The target is L-rhamnose mutarotase from Shouchella clausii: MIRKATVMKVYKDKYDDYKQRHDKLWPEMAEMLKAHGVHHYSIFLLEETGQLFAYLLVEDEDSFSEVAKTEICQKWWAYMAPLMETNDDLSPVSHDLKEVFYLA

The starting antibody Fv, with heavy (HC) and light (LC) chains each numbered sequentially: VH: EVQLVQSGAEVKKPGSSVKVSCKASGGTSITLITSWVRQAPGQGLEWMGVIYDITGRTDYAQKFQGRVTITADESTSTAYMELSSLRSEDTAVYYCARLVFIPGGFPVSYWGQGTLVTVSS VL: NFMLTQPHSVSESPGKTVTISCTRSSGSISGSFFQWYQQRPGSAPTTVIYRDDERPSGVPDRFSGSIDSSSNSASLTISGLKTEDEADYYCQSTDSKIKYRVFGGGTKLTVL

The predicted pose of the binder on its target:
Amino acid sequence: MIRKATVMKVYKDKYDDYKQRHDKLWPEMAEMLKAHGVHHYSIFLLEETGQLFAYLLVEDEDSFSEVAKTEICQKWWAYMAPLMETNDDLSPVSHDLKEVFYLA
Amino acid sequence: EVQLVQSGAEVKKPGSSVKVSCKASGGTSITLITSWVRQAPGQGLEWMGVIYDITGRTDYAQKFQGRVTITADESTSTAYMELSSLRSEDTAVYYCARLVFIPGGFPVSYWGQGTLVTVSS
Amino acid sequence: NFMLTQPHSVSESPGKTVTISCTRSSGSISGSFFQWYQQRPGSAPTTVIYRDDERPSGVPDRFSGSIDSSSNSASLTISGLKTEDEADYYCQSTDSKIKYRVFGGGTKLTVL
């Protein structure tokens, strides 16, 4: 599986709401992620800066690239958009992180 | 194809209000946000505000805060912009721009044909 | 808040290539998508570029978008210019911190 990590940003006054919405992740969103080969999806918050560090395993890049083209993903992003920095199309502003060390 | 149709031109007196509608049509499309943008004669595009159609949240440009109200009716695929306390400098073409998702691609913004609002005494 | 600055006008001959710049006044250009809109006289704007460099269906591939982090600018490039390309062009981005949409002042393209 391919290891992926990204960083996003949540607004300072929205930390609890961000967590609560993920605690109640829509079942269809979870099913869609699993169907696209996503595993071990964790998001960590650095409270000082509002940075959200996501880590996940994906089975293949092509299947993962299709996540954004699903209706459920777009609805989830629109739902989350008020809490965090987004692009004009409501996708989270995110930066891919370079892996610099891995210990199996 | 996604089509946005706006309500017709209006002539208004200073101090009154105008409400412009923007109806979306086009198959299985989903509207994610609706922005309202105006253009005074000979001028550029000026953003007025946005509604997040899924959540109903709005954000307004500071210039229009307190005078503009943006709403959406999901059942009719129609968004509305109401501007109150009209002045002569509010004479402009008012556009809706809607971010529309069609499954299998990324969301794209489509524009209505525009609604001319003329404010004169 | 930031502003987007475009040249007031540009001109070029049919068949040639033109580039229209859009410079962000403060903060890094990276992290937010740019859109480009074409507006012909008397008409509504239409989207010609979104997500920095993507074309909507029906927009010819002679339209392209790019980002230059070193100059903190986005660019619209139109190759093989046609007389029907004569229009006003607006760049647009979003201030992701406050959710405001920001438009450039517009560029009048003349095809001589």

All structures and effects on binding here are a model's predictions, presumably sensible but never measured.

## LC 32 and 94

What happens with asparagine in place of LC Ser32, which grazes target Asn87, and arginine in place of LC Thr94, which hydrogen-bonds to target Asp88?

The mutant ranks better and becomes the baseline. LC Asn32 still only grazes, while LC Arg94 hydrogen-bonds to the target's Thr86 and lies against its Asn87 and Asp88. Arginine's reach and charge may suit this acidic loop, but neither change is tested alone.

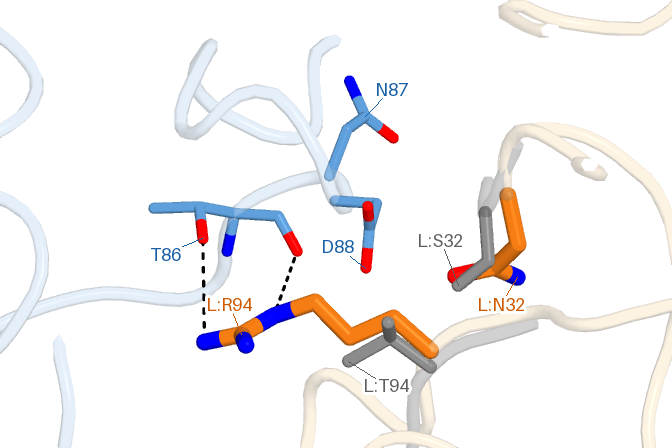
Asparagine in place of LC Ser32 and arginine in place of LC Thr94 by target Thr86, Asn87 and Asp88, with old side chains gray, new ones orange and target residues blue. Only one of the repeated predictions is pictured each time, with dashes for its possible hydrogen bonds; the discussion ignores those that don't recur across predictions.

## HC 101

HC Phe101 rests against target Thr70, Glu71 and Gln74. How does tyrosine in its place fare?

It ranks far worse, despite new hydrogen bonds to the backbone of target Lys69 and Glu71. Neighboring contacts with target Lys69 and Gln74 disappear, and HC Arg57 pairs with target Asp17 while nearing the like-charged Arg21. These wider shifts may be the cost.

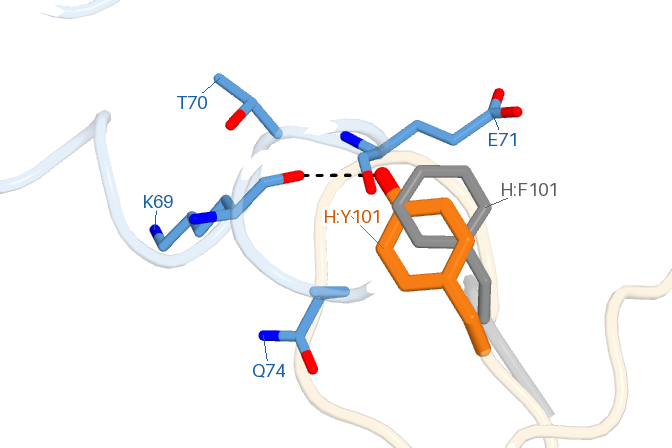
Tyrosine in place of HC Phe101, by target Lys69, Thr70, Glu71 and Gln74.

## HC 57

What about alanine in place of HC Arg57, which touches target Pro82 and sits near target Lys14?

This ranks better and is kept. Alanine preserves the proline contact, and removing a positive charge probably relieves repulsion from the lysine.

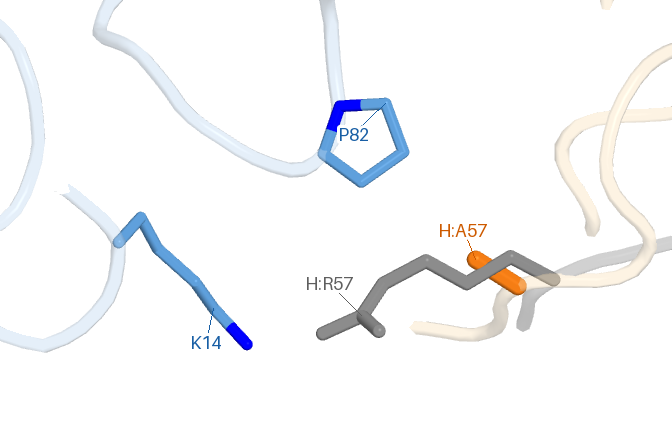
Alanine in place of HC Arg57, near target Lys14 and Pro82.

## HC 32 and 106, LC 94

HC Leu32 touches target Gln74 and Ala78, HC Phe106 meets target Lys69, and LC Arg94 holds target Thr86 through Asp88. What if phenylalanine, threonine and histidine take their respective places?

The combination ranks far worse. HC Phe32 reaches more of the target, but HC Thr106 loses the lysine and LC His94 loses the bond to target Thr86's side chain. Either loss could matter.

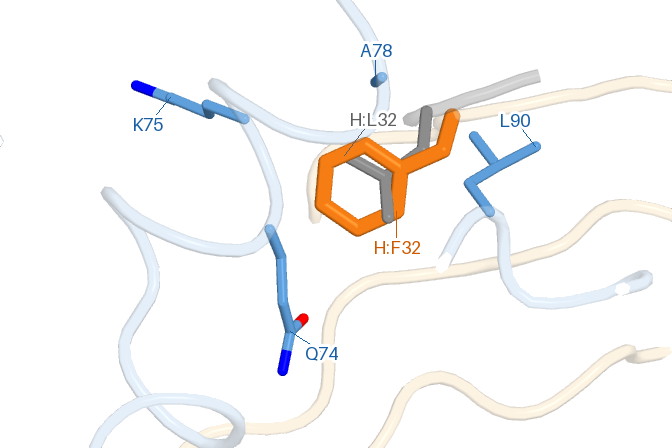
Phenylalanine in place of HC Leu32, among target Gln74, Lys75, Ala78 and Leu90.

## LC 96

How does the design respond to lysine in place of LC Ser96, which hydrogen-bonds to target Tyr11 and Glu85?

It ranks worse. The lysine gives up both bonds and settles on target Val93 without pairing with the glutamate. A short polar side chain seems to fit better.

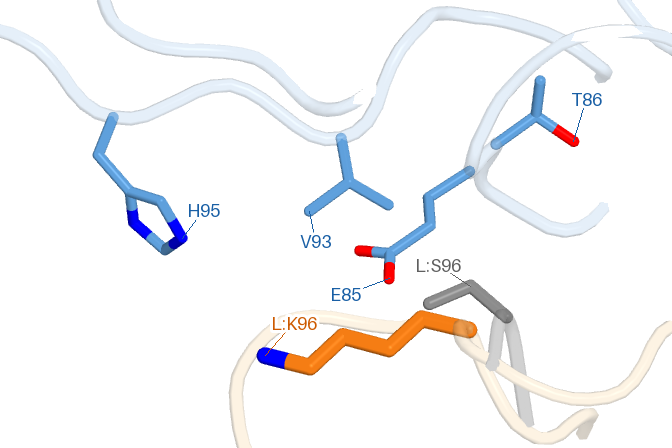
Lysine in place of LC Ser96, with target Glu85, Thr86, Val93 and His95.

## HC 101 with HC Ala57

With HC Ala57 in the baseline, what comes of tyrosine in place of HC Phe101, still against target Thr70, Glu71 and Gln74?

This time it ranks slightly better and is carried forward. The ring contacts target Glu71 and Gln74 without the earlier hydrogen bonds, and its loop neighbors keep their hold. The absence of HC Arg57 may explain the reversal, though the contacts leave the small gain unexplained.

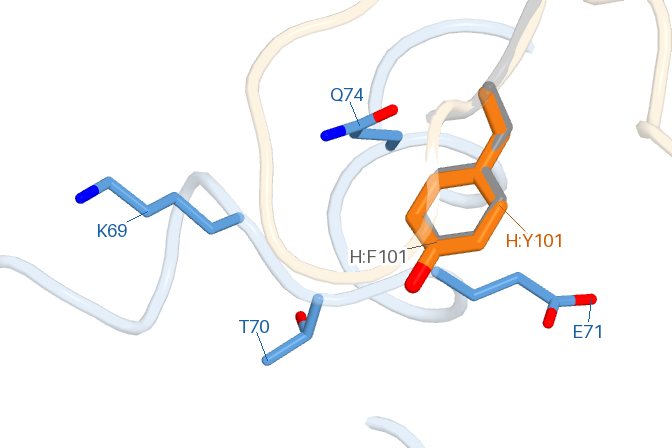
Tyrosine in place of HC Phe101, beside target Lys69, Thr70, Glu71 and Gln74.

## HC 52 and 105, LC 94

HC Tyr52 covers target Ala81 and Pro82, the HC Gly105 backbone bonds to target Gln74, and LC Arg94 bonds to target Thr86. What do arginine, lysine and tyrosine do in their respective places?

They rank far worse, and the antibody cannot be placed reliably on the target, so no contacts single out a cause.

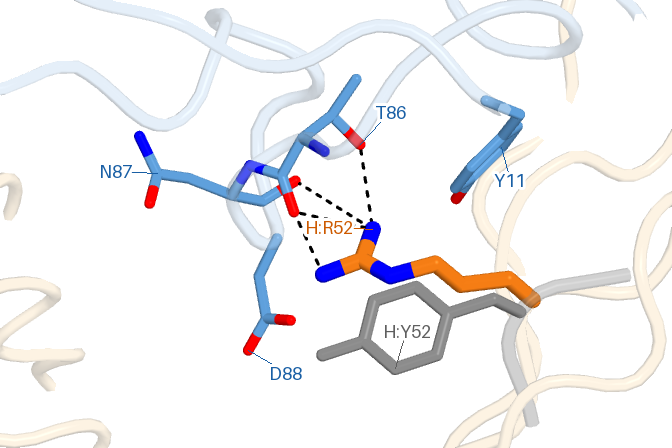
Arginine in place of HC Tyr52, with the old binder overlaid on the new pose and target Tyr11, Thr86, Asn87 and Asp88 drawn.

## Lysine at LC 32

LC Asn32 now bonds to the backbone of target Thr86 and Asp88 and touches target Asn87. What does lysine in its place do?

The ranking hardly moves, and the baseline stays. The lysine finds no lasting contact, but a new salt bridge between LC Lys97 and target Glu85 may compensate.

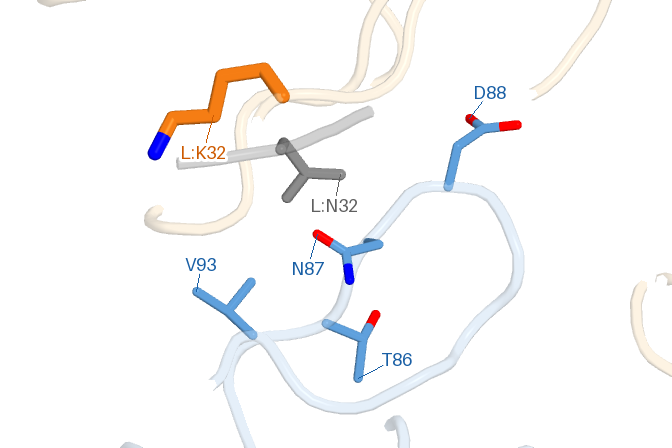
Lysine in place of LC Asn32, near target Thr86, Asn87, Asp88 and Val93.

## Histidine at LC 32

And histidine in place of LC Asn32, starting from those same backbone bonds?

That mutant ranks worse. The ring only brushes target Asn87 and Val93, and LC Ser96 loses its bond to target Glu85. Here no salt bridge appears, which may leave the losses uncompensated.

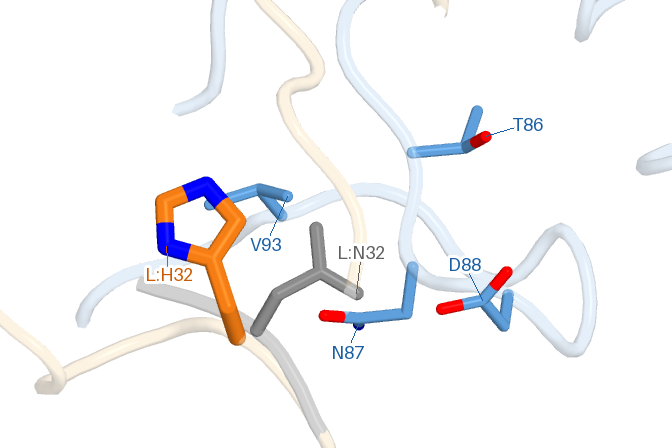
Histidine in place of LC Asn32, near target Thr86, Asn87, Asp88 and Val93.

## LC 33, 94 and 97

LC Phe33 lies on target Asn87 and Asp89, LC Arg94 bonds to target Thr86, and LC Lys97 skims target Tyr11 and Glu85. What follows from tyrosine in place of the first and serine in place of the other two?

The result ranks about level and is not kept. LC Tyr33 adds a backbone hydrogen bond to target Asn87, while both serines make only faint contact. Gains may offset the arginine's lost bonds.

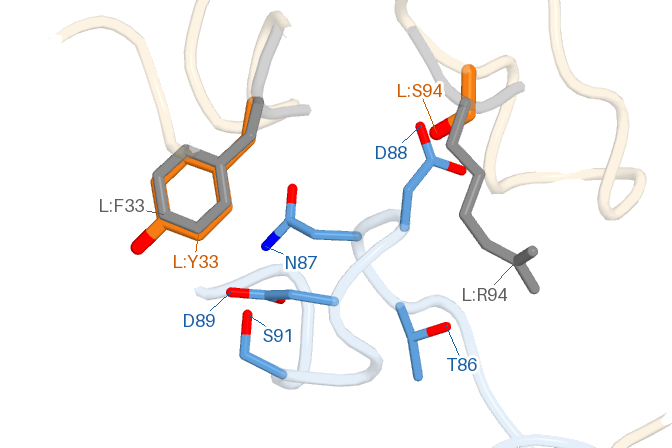
Tyrosine in place of LC Phe33 and serine in place of LC Arg94, by target Thr86 through Asp89 and Ser91.

## HC 107

What is the effect of tyrosine in place of HC Pro107, which sits against target Gln74?

It ranks far worse, with no dependable pose. Proline may hold this loop in shape, or there may be no room for a large ring.

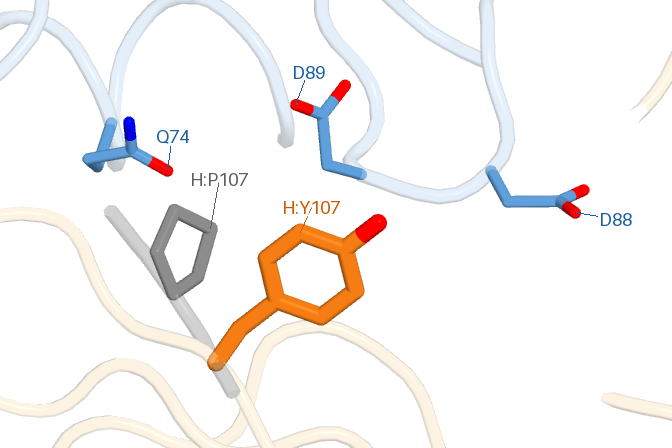
Tyrosine in place of HC Pro107, with target Gln74, Asp88 and Asp89.

## LC 97

How about asparagine in place of LC Lys97, lightly touching target Tyr11 and Glu85?

The mutant ranks worse. Asparagine just reaches target Glu85, which loses its bond with LC Ser96. The positive charge may help near this glutamate, although serine here came with no net cost alongside other changes.

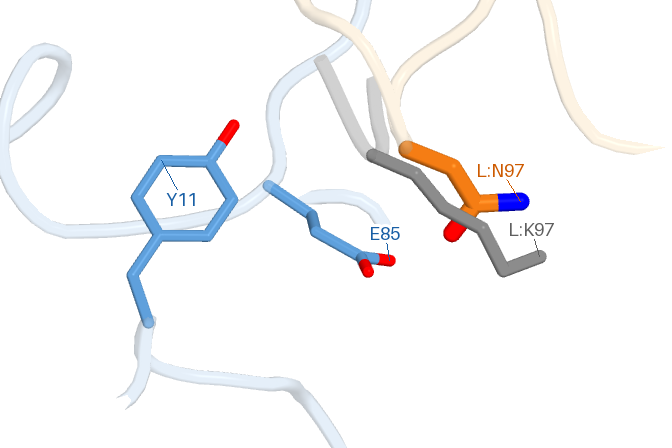
Asparagine in place of LC Lys97, near target Tyr11 and Glu85.

## HC 33, LC 31 and 99

HC Ile33 contacts target Leu90, LC Gly31 grazes target Asn87 and Val93, and LC Lys99 touches target Tyr11 and bonds to the backbone of target Pro82. How do alanine, serine and arginine fare in their respective places?

Together they rank better and form the new baseline. HC Ala33 and LC Ser31 make little contact, and LC Arg99 keeps only the tyrosine. HC Tyr52 now reaches target Leu90, perhaps using space the alanine frees, but the credit cannot be divided.

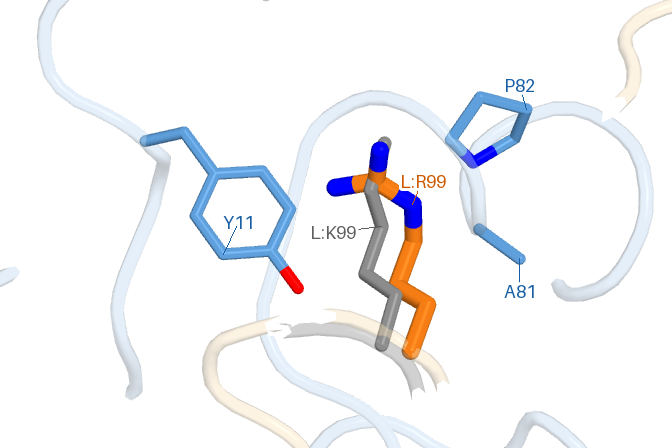
Arginine in place of LC Lys99, by target Tyr11, Ala81 and Pro82.

## LC 35 and 96

What results from tyrosine in place of LC Gln35, bonded to target Asp88, plus lysine in place of LC Ser96, bonded to target Tyr11 and Glu85?

The pair ranks far worse. Those hydrogen bonds all vanish, although LC Tyr35 gains one to the backbone of target Asp89. The lysine ranked worse alone, so it probably contributes.

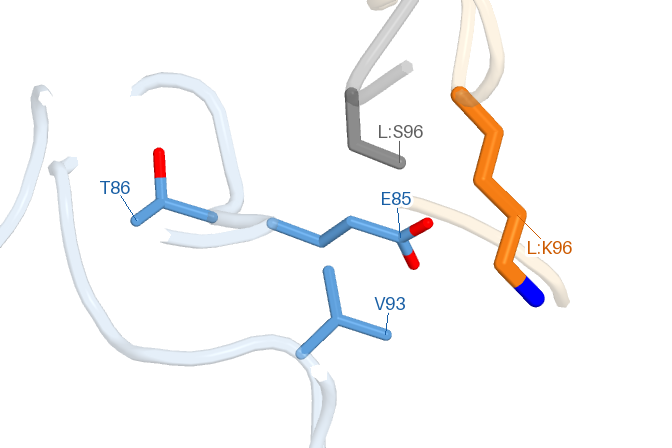
Lysine in place of LC Ser96, beside target Glu85, Thr86 and Val93.

## HC 101, 105 and 107

HC Tyr101, Gly105 and Pro107 all meet target Gln74, and the proline also touches target Asp89. What happens with phenylalanine, lysine and serine in their respective places?

This ranks worse. HC Phe101 keeps the ring's contacts and HC Lys105 the backbone bond, but HC Ser107 scarcely reaches either partner. Losing proline is a plausible cause, though not an isolated one.

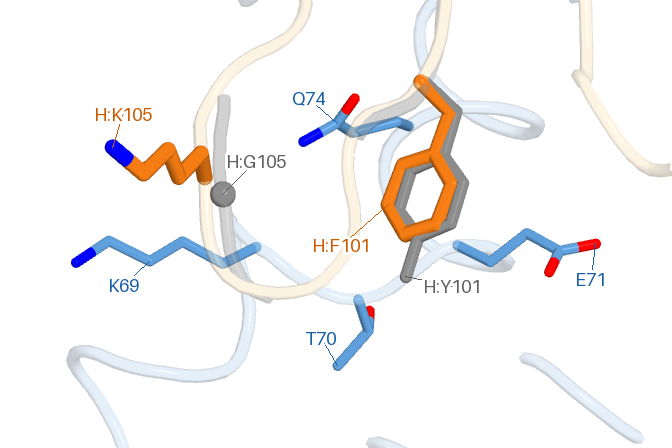
Phenylalanine in place of HC Tyr101 and lysine in place of HC Gly105, by target Lys69, Thr70, Glu71 and Gln74.

## The overall design

The best design ranks far better than the start and has a confidently predicted interface. It carries HC Ala33, Ala57 and Tyr101 with LC Ser31, Asn32, Arg94 and Arg99.

Its sequence: VH: EVQLVQSGAEVKKPGSSVKVSCKASGGTSITLATSWVRQAPGQGLEWMGVIYDITGATDYAQKFQGRVTITADESTSTAYMELSSLRSEDTAVYYCARLVYIPGGFPVSYWGQGTLVTVSS VL: NFMLTQPHSVSESPGKTVTISCTRSSGSISSNFFQWYQQRPGSAPTTVIYRDDERPSGVPDRFSGSIDSSSNSASLTISGLKTEDEADYYCQSRDSKIRYRVFGGGTKLTVL

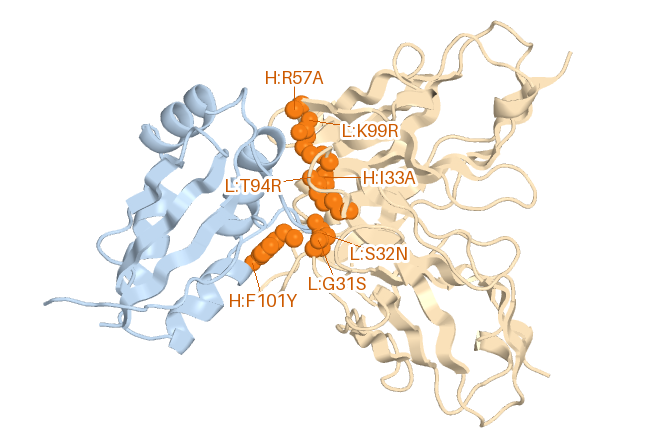
The final complex, with the target pale blue, the binder pale orange and changed side chains as orange spheres.

## What does this target want?

Around the target's acidic loop from Glu85 to Asp89, the predictions favor positive and hydrogen-bonding side chains. LC Arg51 and Arg101 form salt bridges to target Asp89 and Asp88, supported by LC Asn32, Gln35, Gln92, Arg94 and a small Ser96.

Along the target's helical face from Lys69 to Pro82, they favor aromatic and nonpolar packing from HC Leu32, Tyr52, Ile54 and Phe106, with proline at HC 107 and a small neutral residue at HC 57. The preferred ring at HC 101 depends on the surrounding sequence.

They disfavor arginine at HC 57, tyrosine at HC 107, histidine at LC 32, lysine at LC 96 and asparagine at LC 97. Even beside an acidic loop, added positive charge appears useful only where the side chain fits.